# Fitting a nanobody to thymidine kinase

A phenylalanine on a helix of thymidine kinase stands out at this site, where three side chains of the starting nanobody gather around it. All structures and binding outcomes here are predictions, with no measured affinities behind them.

Target sequence: MKKRGYLEIISGGMYSGKSEELIRRLKRCSFANIKFQLFKPEIDNRYSENKVVTHDKDSQLSALSVSTPKELISLVESDTTVVGIDEVQFFDETIVEVIEQLNEKGIRVVAAGLDMYSTGEPFGSTGILMAKAKYVSKLHAVCVVCGNNAYISKAISENDSANNESTVKVGSVGDYVAVCENCK

Starting nanobody: QVQLVETGGGLVQPGGSLRLSCAASGFNFVRYFIGWARQVPGKGLEWVSYIADGPYIYYQDSVKGRFTISRDNAKSTVYLQMNSLKPEDTAVYYCATAKYIRKYPGDWDSWGQGTQVTVSS

Predicted structure:
Amino acid sequence: MKKRGYLEIISGGMYSGKSEELIRRLKRCSFANIKFQLFKPEIDNRYSENKVVTHDKDSQLSALSVSTPKELISLVESDTTVVGIDEVQFFDETIVEVIEQLNEKGIRVVAAGLDMYSTGEPFGSTGILMAKAKYVSKLHAVCVVCGNNAYISKAISENDSANNESTVKVGSVGDYVAVCENCK
Amino acid sequence: QVQLVETGGGLVQPGGSLRLSCAASGFNFVRYFIGWARQVPGKGLEWVSYIADGPYIYYQDSVKGRFTISRDNAKSTVYLQMNSLKPEDTAVYYCATAKYIRKYPGDWDSWGQGTQVTVSS
């Protein structure tokens, strides 16, 4: 009987270390000579189109950029036993079925993504994947106001930054901060 | 119904600057990719820049460092600050939006009418 794979989800708000955790889990595969492939959506090309890079740029892995879940599964090689997916929230809902198909083939899937938009509403299929996953890690950032555990990504508007002209940065990184429920 | 209204196009000399705005309505603005594609004379439609909720931004290589995309969720508006403009930036710039990532500009869900940007002496 063929052993089934399973899903691990790494979720959380912005700046919570999701990509770092994904990279750490996949690098352990390299250490154990386990064949893996890493995928990401065709967005965020500020660094390299074919790499997953941490916010501080201290860690990276090669990744395949794809536009659809159909393209993703078509690129999974026959000897791959682990599949990583970064920014999973950006794929359409068929990503859920693709992950199930990978698990049916005995493939372990490690997916990272935002669980909520800045409005607090569920982002893409991340919440559904969390419900289906064998393992769930919800990571936290540090609240920029009080230093407590933060899980909310607050969008900074021009009104919020009226006296701080430098909050807008190239690539809009300065447009969002991590806050806790008391500082939102 | 979805509406995207571009403003800020015009004629500018090489090295100049323009700021494009795209006012959006009729959909949940935060949940969508939004950004700009351009129709360059003699070429097909190409991506310029787009943004999702969060620090997730794409720039075409030829505009990196010169163009800056930003969004204001409270105003449902996206901006494209274009600095150090070159004659090859001359194009019709279209605001567009999509719920999910798409490989090609033509596959996006909704489009504005476009605004002309002309960079010439």

That phenylalanine is the target's F90. Numbering runs sequentially along each chain, without an antibody scheme, and CDR1 to CDR3 are the nanobody's binding loops. Every change is made to the running best, initially the starting nanobody.

## 1. F33N

Problem: What does F33N do in CDR1?

Solution: Predicted binding is greatly reduced. The binder's F33 rests against target I43 and F90, whereas the variant cannot be placed reliably. A small polar amide probably covers this hydrophobic patch poorly.

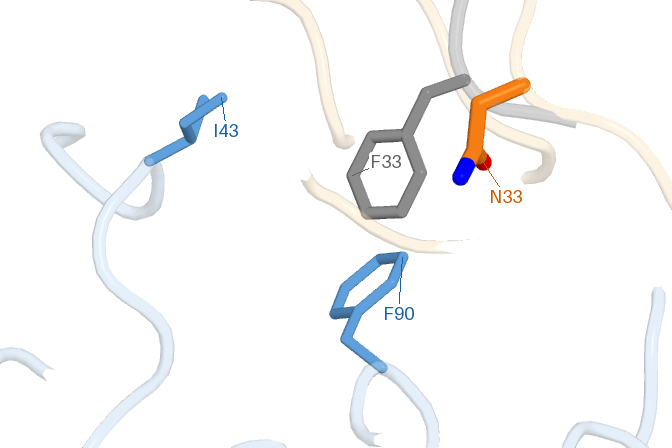
F33N beside target I43 and F90, with the old side chain gray, the new one orange and target residues blue. Each close-up shows one of several predicted models, with close polar atoms joined by dashes; a bond that most other predictions lack is treated as absent in the text.

## 2. P55L+Y100I

Problem: How does P55L+Y100I, spanning CDR2 and CDR3, fare?

Solution: It scores far below the running best, with no dependable pose. Binder P55 touches target M14, while binder Y100 lies against target F91 and D92 and hydrogen-bonds to E93. Isoleucine cannot make that side-chain bond, but either change could be responsible.

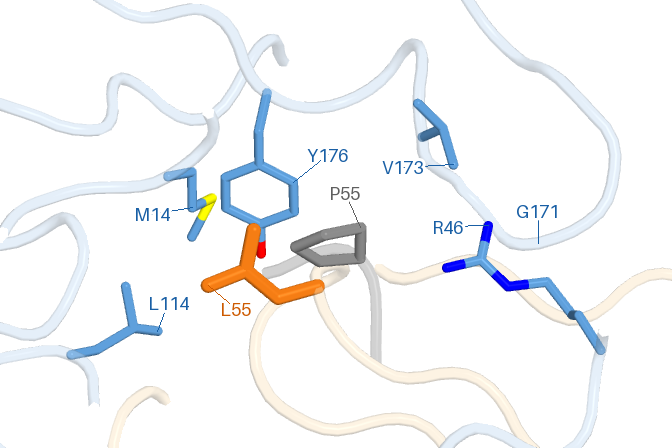
P55L overlaid on the earlier pose, near target M14, R46 and Y176.

## 3. P55S+I101Y

Problem: What follows from P55S+I101Y, in the same two loops?

Solution: Predicted binding is sharply reduced, and the placement becomes uncertain. The binder's I101 sits against target P41, E42 and I43. Tyrosine may be too bulky there, although its effect cannot be separated from the serine's.

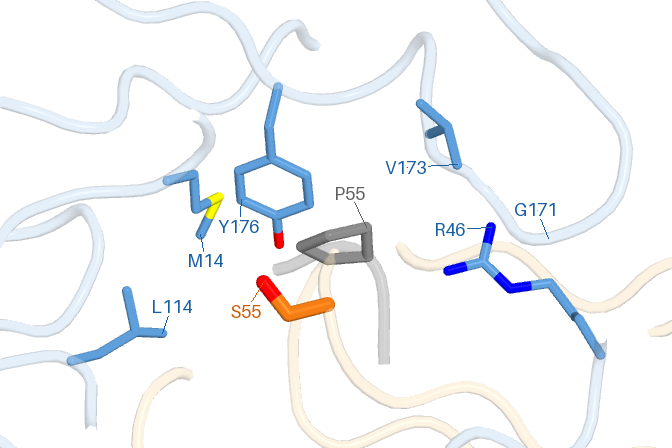
P55S overlaid on the earlier pose, near target M14, R46 and Y176.

## 4. V30A+P55L

Problem: Where does V30A+P55L, in CDR1 and CDR2, stand?

Solution: This pair scores far below the running best. Binder V30 contacts target Y117 and T119, and alanine offers them less surface. Leucine meanwhile replaces the proline beside target M14. Without a reliable pose, the blame stays undivided.

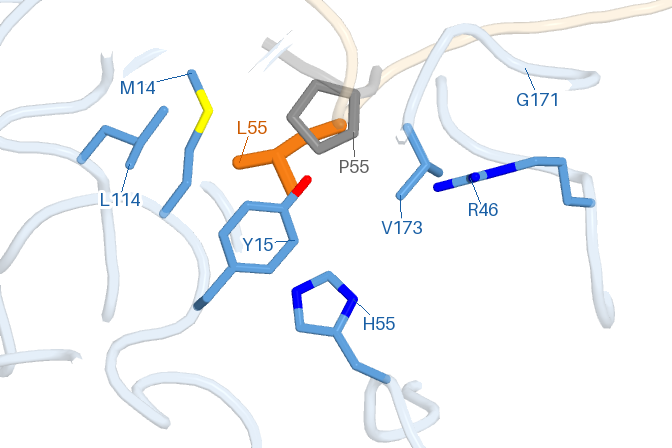
P55L superimposed on the earlier pose, among target M14, Y15, R46 and H55.

## 5. V30A+D107G

Problem: What happens with V30A+D107G, which trims side chains in CDR1 and CDR3?

Solution: Predicted binding is reduced, and no trustworthy complex emerges. Alanine again shortens the side chain facing target Y117 and T119. Binder D107 has no consistent target partner, so contacts do not explain what glycine contributes.

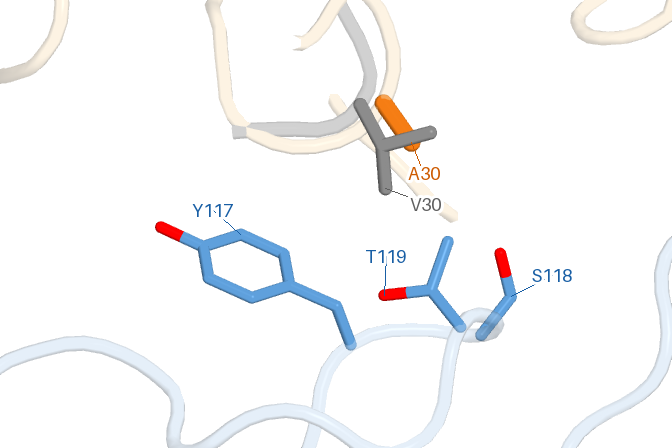
V30A beside target Y117, S118 and T119.

## 6. V30A

Problem: What does V30A do alone?

Solution: It scores far below the running best and lacks a reliable pose. Removing just two methyl groups is enough, which suggests that valine's branched shape matters against target Y117 and T119.

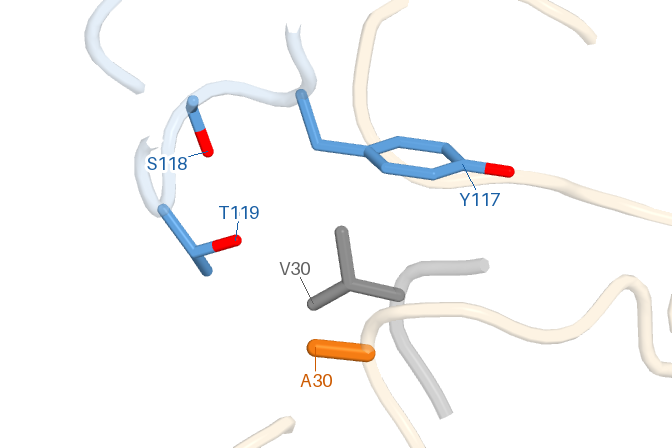
V30A facing target Y117, S118 and T119.

## 7. V30A+K103R

Problem: How does V30A+K103R, with arginine in CDR3, compare?

Solution: Predicted binding is reduced, though less severely than with V30A alone. Binder K103 touches target S67 and forms a salt bridge with E71. Arginine keeps the positive charge, but the pose is too uncertain to show whether the bridge survives.

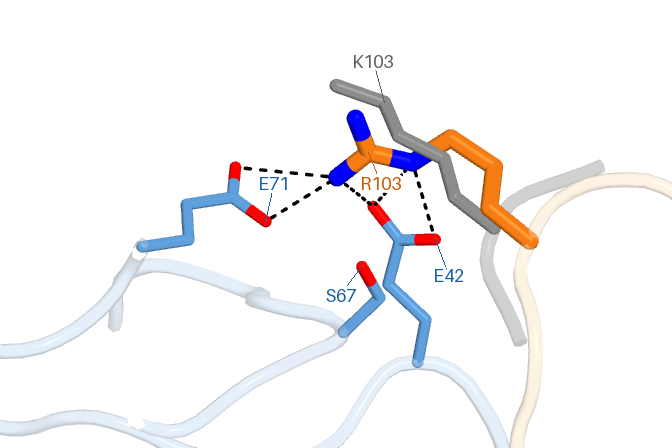
K103R near target E42, S67 and E71.

## 8. Y56N

Problem: What is the effect of Y56N in CDR2?

Solution: The variant scores far below the running best and has no settled placement. Binder Y56 nestles among target I43, E87, F90 and L114, hydrogen-bonding to E87. Asparagine is probably too short and polar to fill the ring's place.

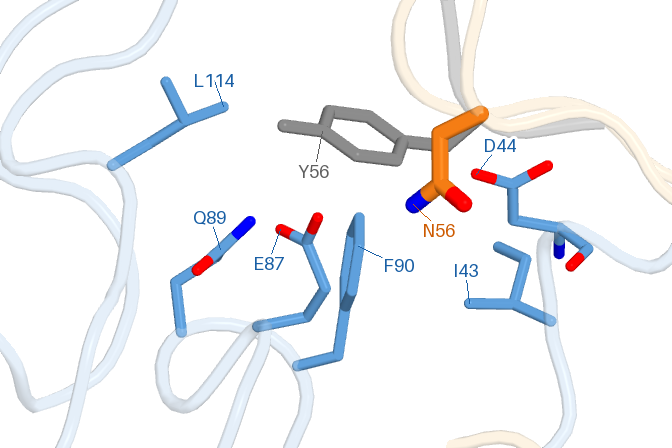
Y56N overlaid on the earlier pose, among target I43, E87, F90 and L114.

## 9. V30K

Problem: What comes of adding a positive charge to CDR1 with V30K?

Solution: Predicted binding is strongly reduced. No convincing pose is available, but a long, flexible lysine seems unlikely to reproduce valine's compact fit against target Y117 and T119.

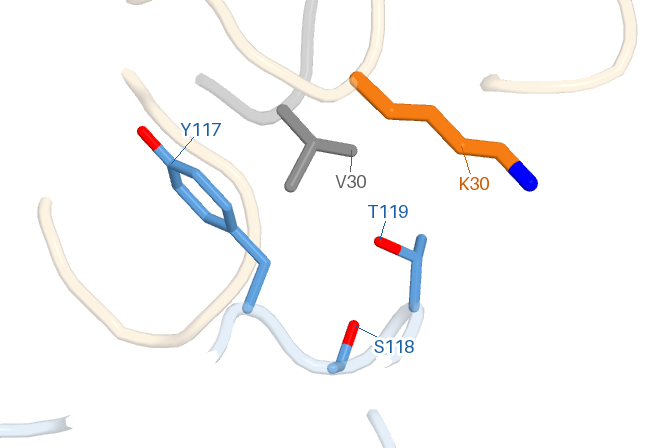
V30K beside target Y117, S118 and T119.

## 10. V30R

Problem: How does V30R fare at the same position?

Solution: It too scores far below the running best, with its placement unresolved. Since one smaller and two longer, charged residues all lose ground, target Y117 and T119 appear to prefer a hydrophobic partner of about valine's size.

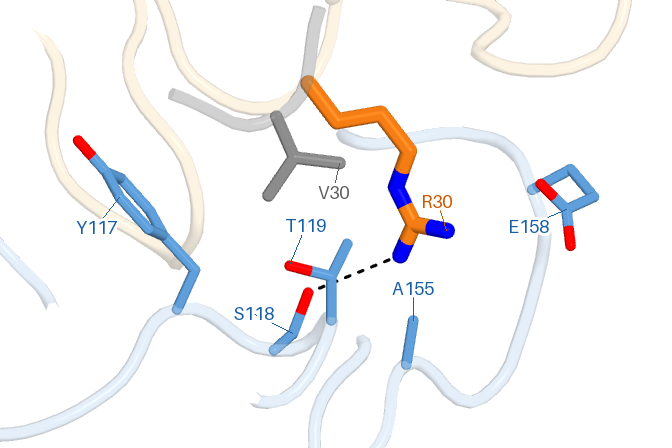
V30R with target Y117, S118, T119, A155 and E158.

## 11. P55R+I101L

Problem: What does P55R+I101L do across CDR2 and CDR3?

Solution: Predicted binding is greatly reduced, so the starting nanobody remains the running best. Arginine replaces the proline touching target M14, and leucine shifts the side-chain branch beside target P41, E42 and I43. This variant has no dependable pose and cannot tell us which change does the harm.

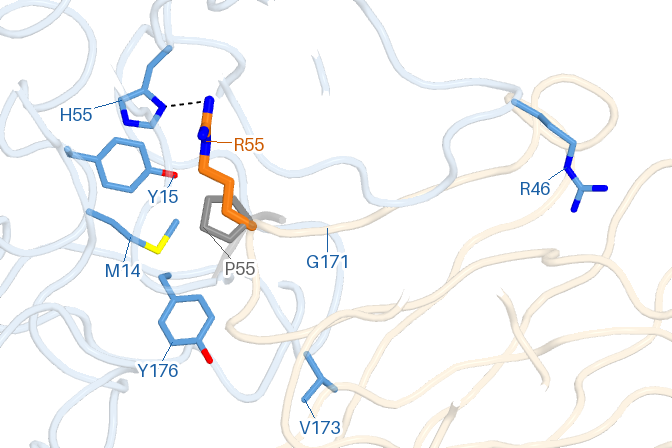
P55R near target M14, R46, V173 and Y176.

## 12. F33L+I101T

Problem: Where does F33L+I101T, in CDR1 and CDR3, stand?

Solution: It scores far above the running best, and both changes are carried forward. Binder L33 retains the contacts with target I43 and F90, so a nonaromatic hydrophobic residue can serve here.

Binder T101 still touches target I43 but trades contact with P41 and E42 for hydrogen bonds to the backbone of S67 and F90. Its own backbone also bonds to that of target F90. Threonine is branched like isoleucine, but its hydroxyl can satisfy backbone polar groups. That plausibly helps, though this variant does not separate the two changes.

Elsewhere, binder Y56 gains contact with target D44 and binder K64 with target N45, while binder I57 loses its backbone bond to target D44.

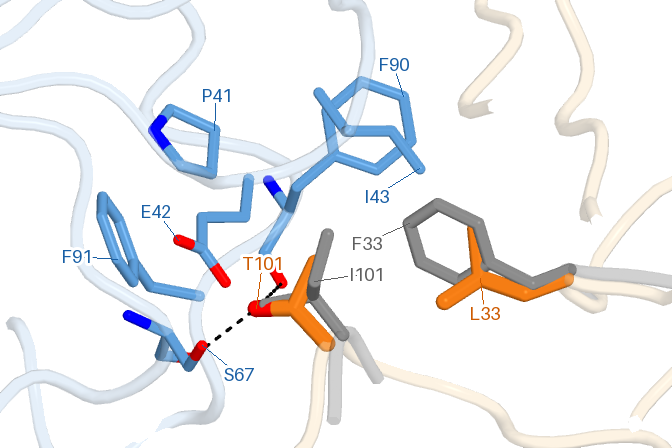
F33L+I101T with target P41, E42, I43, S67, F90 and F91.

## 13. P55R

Problem: What does P55R alone do in the new running best?

Solution: Predicted binding is improved, and the change is kept. Binder P55 touches target M14 and makes a backbone hydrogen bond to R46. Arginine instead lies along target Y47, D175 and Y176, hydrogen-bonds to the G174 backbone and forms a salt bridge with D175. Its reach and complementary charge probably account for the gain.

Binder I57 regains its backbone bond with target D44 while releasing N45 and R46, and binder L33 loses touch with target I43. The result casts suspicion on I101L in variant 11, although the backgrounds differ.

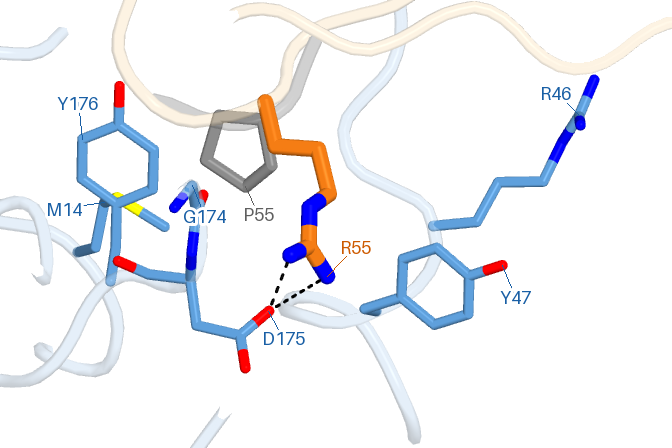
P55R with target M14, R46, Y47, G174, D175 and Y176.

## 14. T101I

Problem: What happens when T101I returns isoleucine to CDR3?

Solution: The variant scores far below the running best, so threonine stays. Isoleucine recovers contact with target P41, E42 and I43 but gives up the hydrogen bonds to S67 and F90. Binder R55 and I57 lose their bonds to target G174 and D44, respectively, and binder Y100 leaves target F90.

New contacts from the binder's framework D72 and K75 around target S157 and E158 do not compensate. This reversal isolates position 101 and suggests that hydrogen bonding is worth more there than hydrophobic bulk.

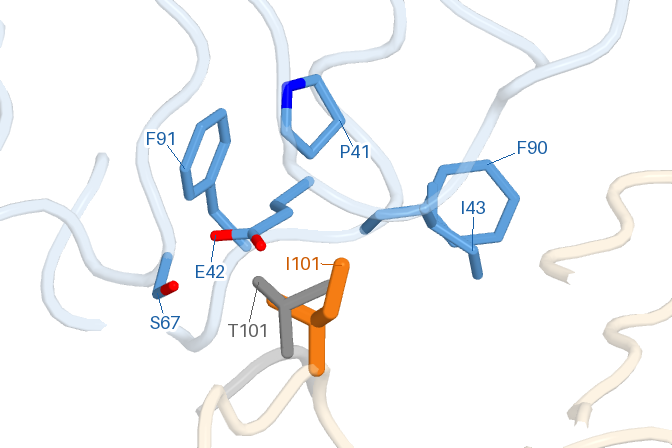
T101I with target P41, E42, I43, S67, F90 and F91.

## 15. Y56F+Y58K

Problem: How does Y56F+Y58K, replacing two CDR2 tyrosines, compare?

Solution: Predicted binding is heavily reduced, the pose becomes unreliable, and neither change is kept. Binder Y56 contacts target I43, D44, N45, E87, F90 and L114, and binder Y58 leans on target E42. Y56 shows no hydrogen bond to target E87 in the running best, so losing that bond is no ready explanation. The missing hydroxyl, the ring lost at 58, or both may matter.

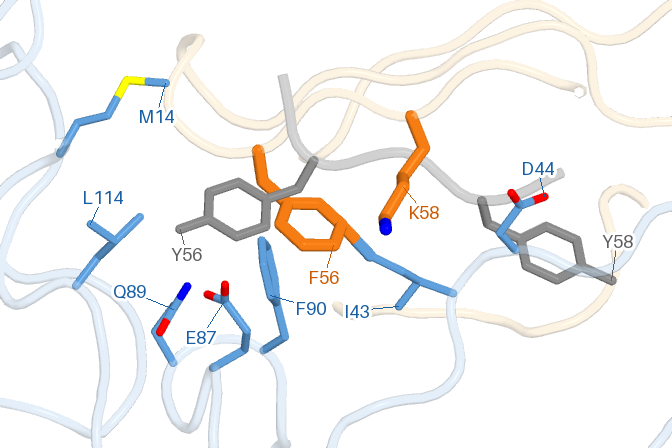
Y56F+Y58K with target I43, D44, E87, F90 and L114.

## What this target wants

The best design overall is F33L+P55R+I101T, which scores far above the start and has a confidently predicted interface.

Final nanobody: QVQLVETGGGLVQPGGSLRLSCAASGFNFVRYLIGWARQVPGKGLEWVSYIADGRYIYYQDSVKGRFTISRDNAKSTVYLQMNSLKPEDTAVYYCATAKYTRKYPGDWDSWGQGTQVTVSS

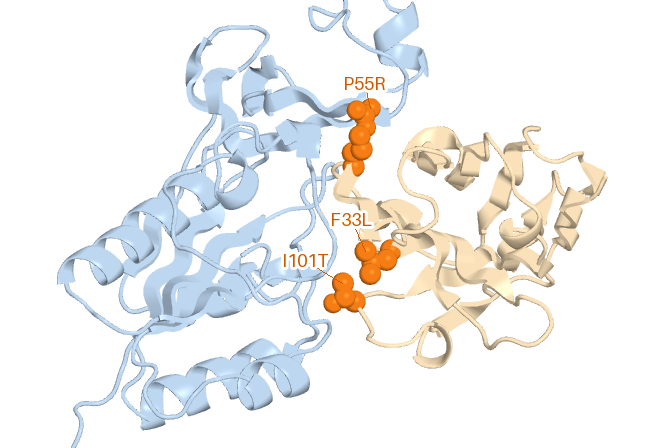
The final complex, with the target pale blue, the binder pale orange and side chains that differ from the start as orange spheres.

The predictions favor hydrophobic and aromatic cover around target F90, supplied by binder L33, A52, Y56 and Y100. Alongside it, they favor threonine at binder position 101 to bond with the target backbone, arginine at 55 to reach target D175, and compact valine at 30 against target Y117 and T119.

The model also keeps binder D53 hydrogen-bonded to target S118 and Y176, and binder K103 paired with target E71, though no variant isolates either.

For predicted binding, the binder should avoid asparagine at 33 or 56, isoleucine at 101, and alanine, lysine or arginine at 30. The other unfavorable changes appear only in pairs, so their individual effects remain open.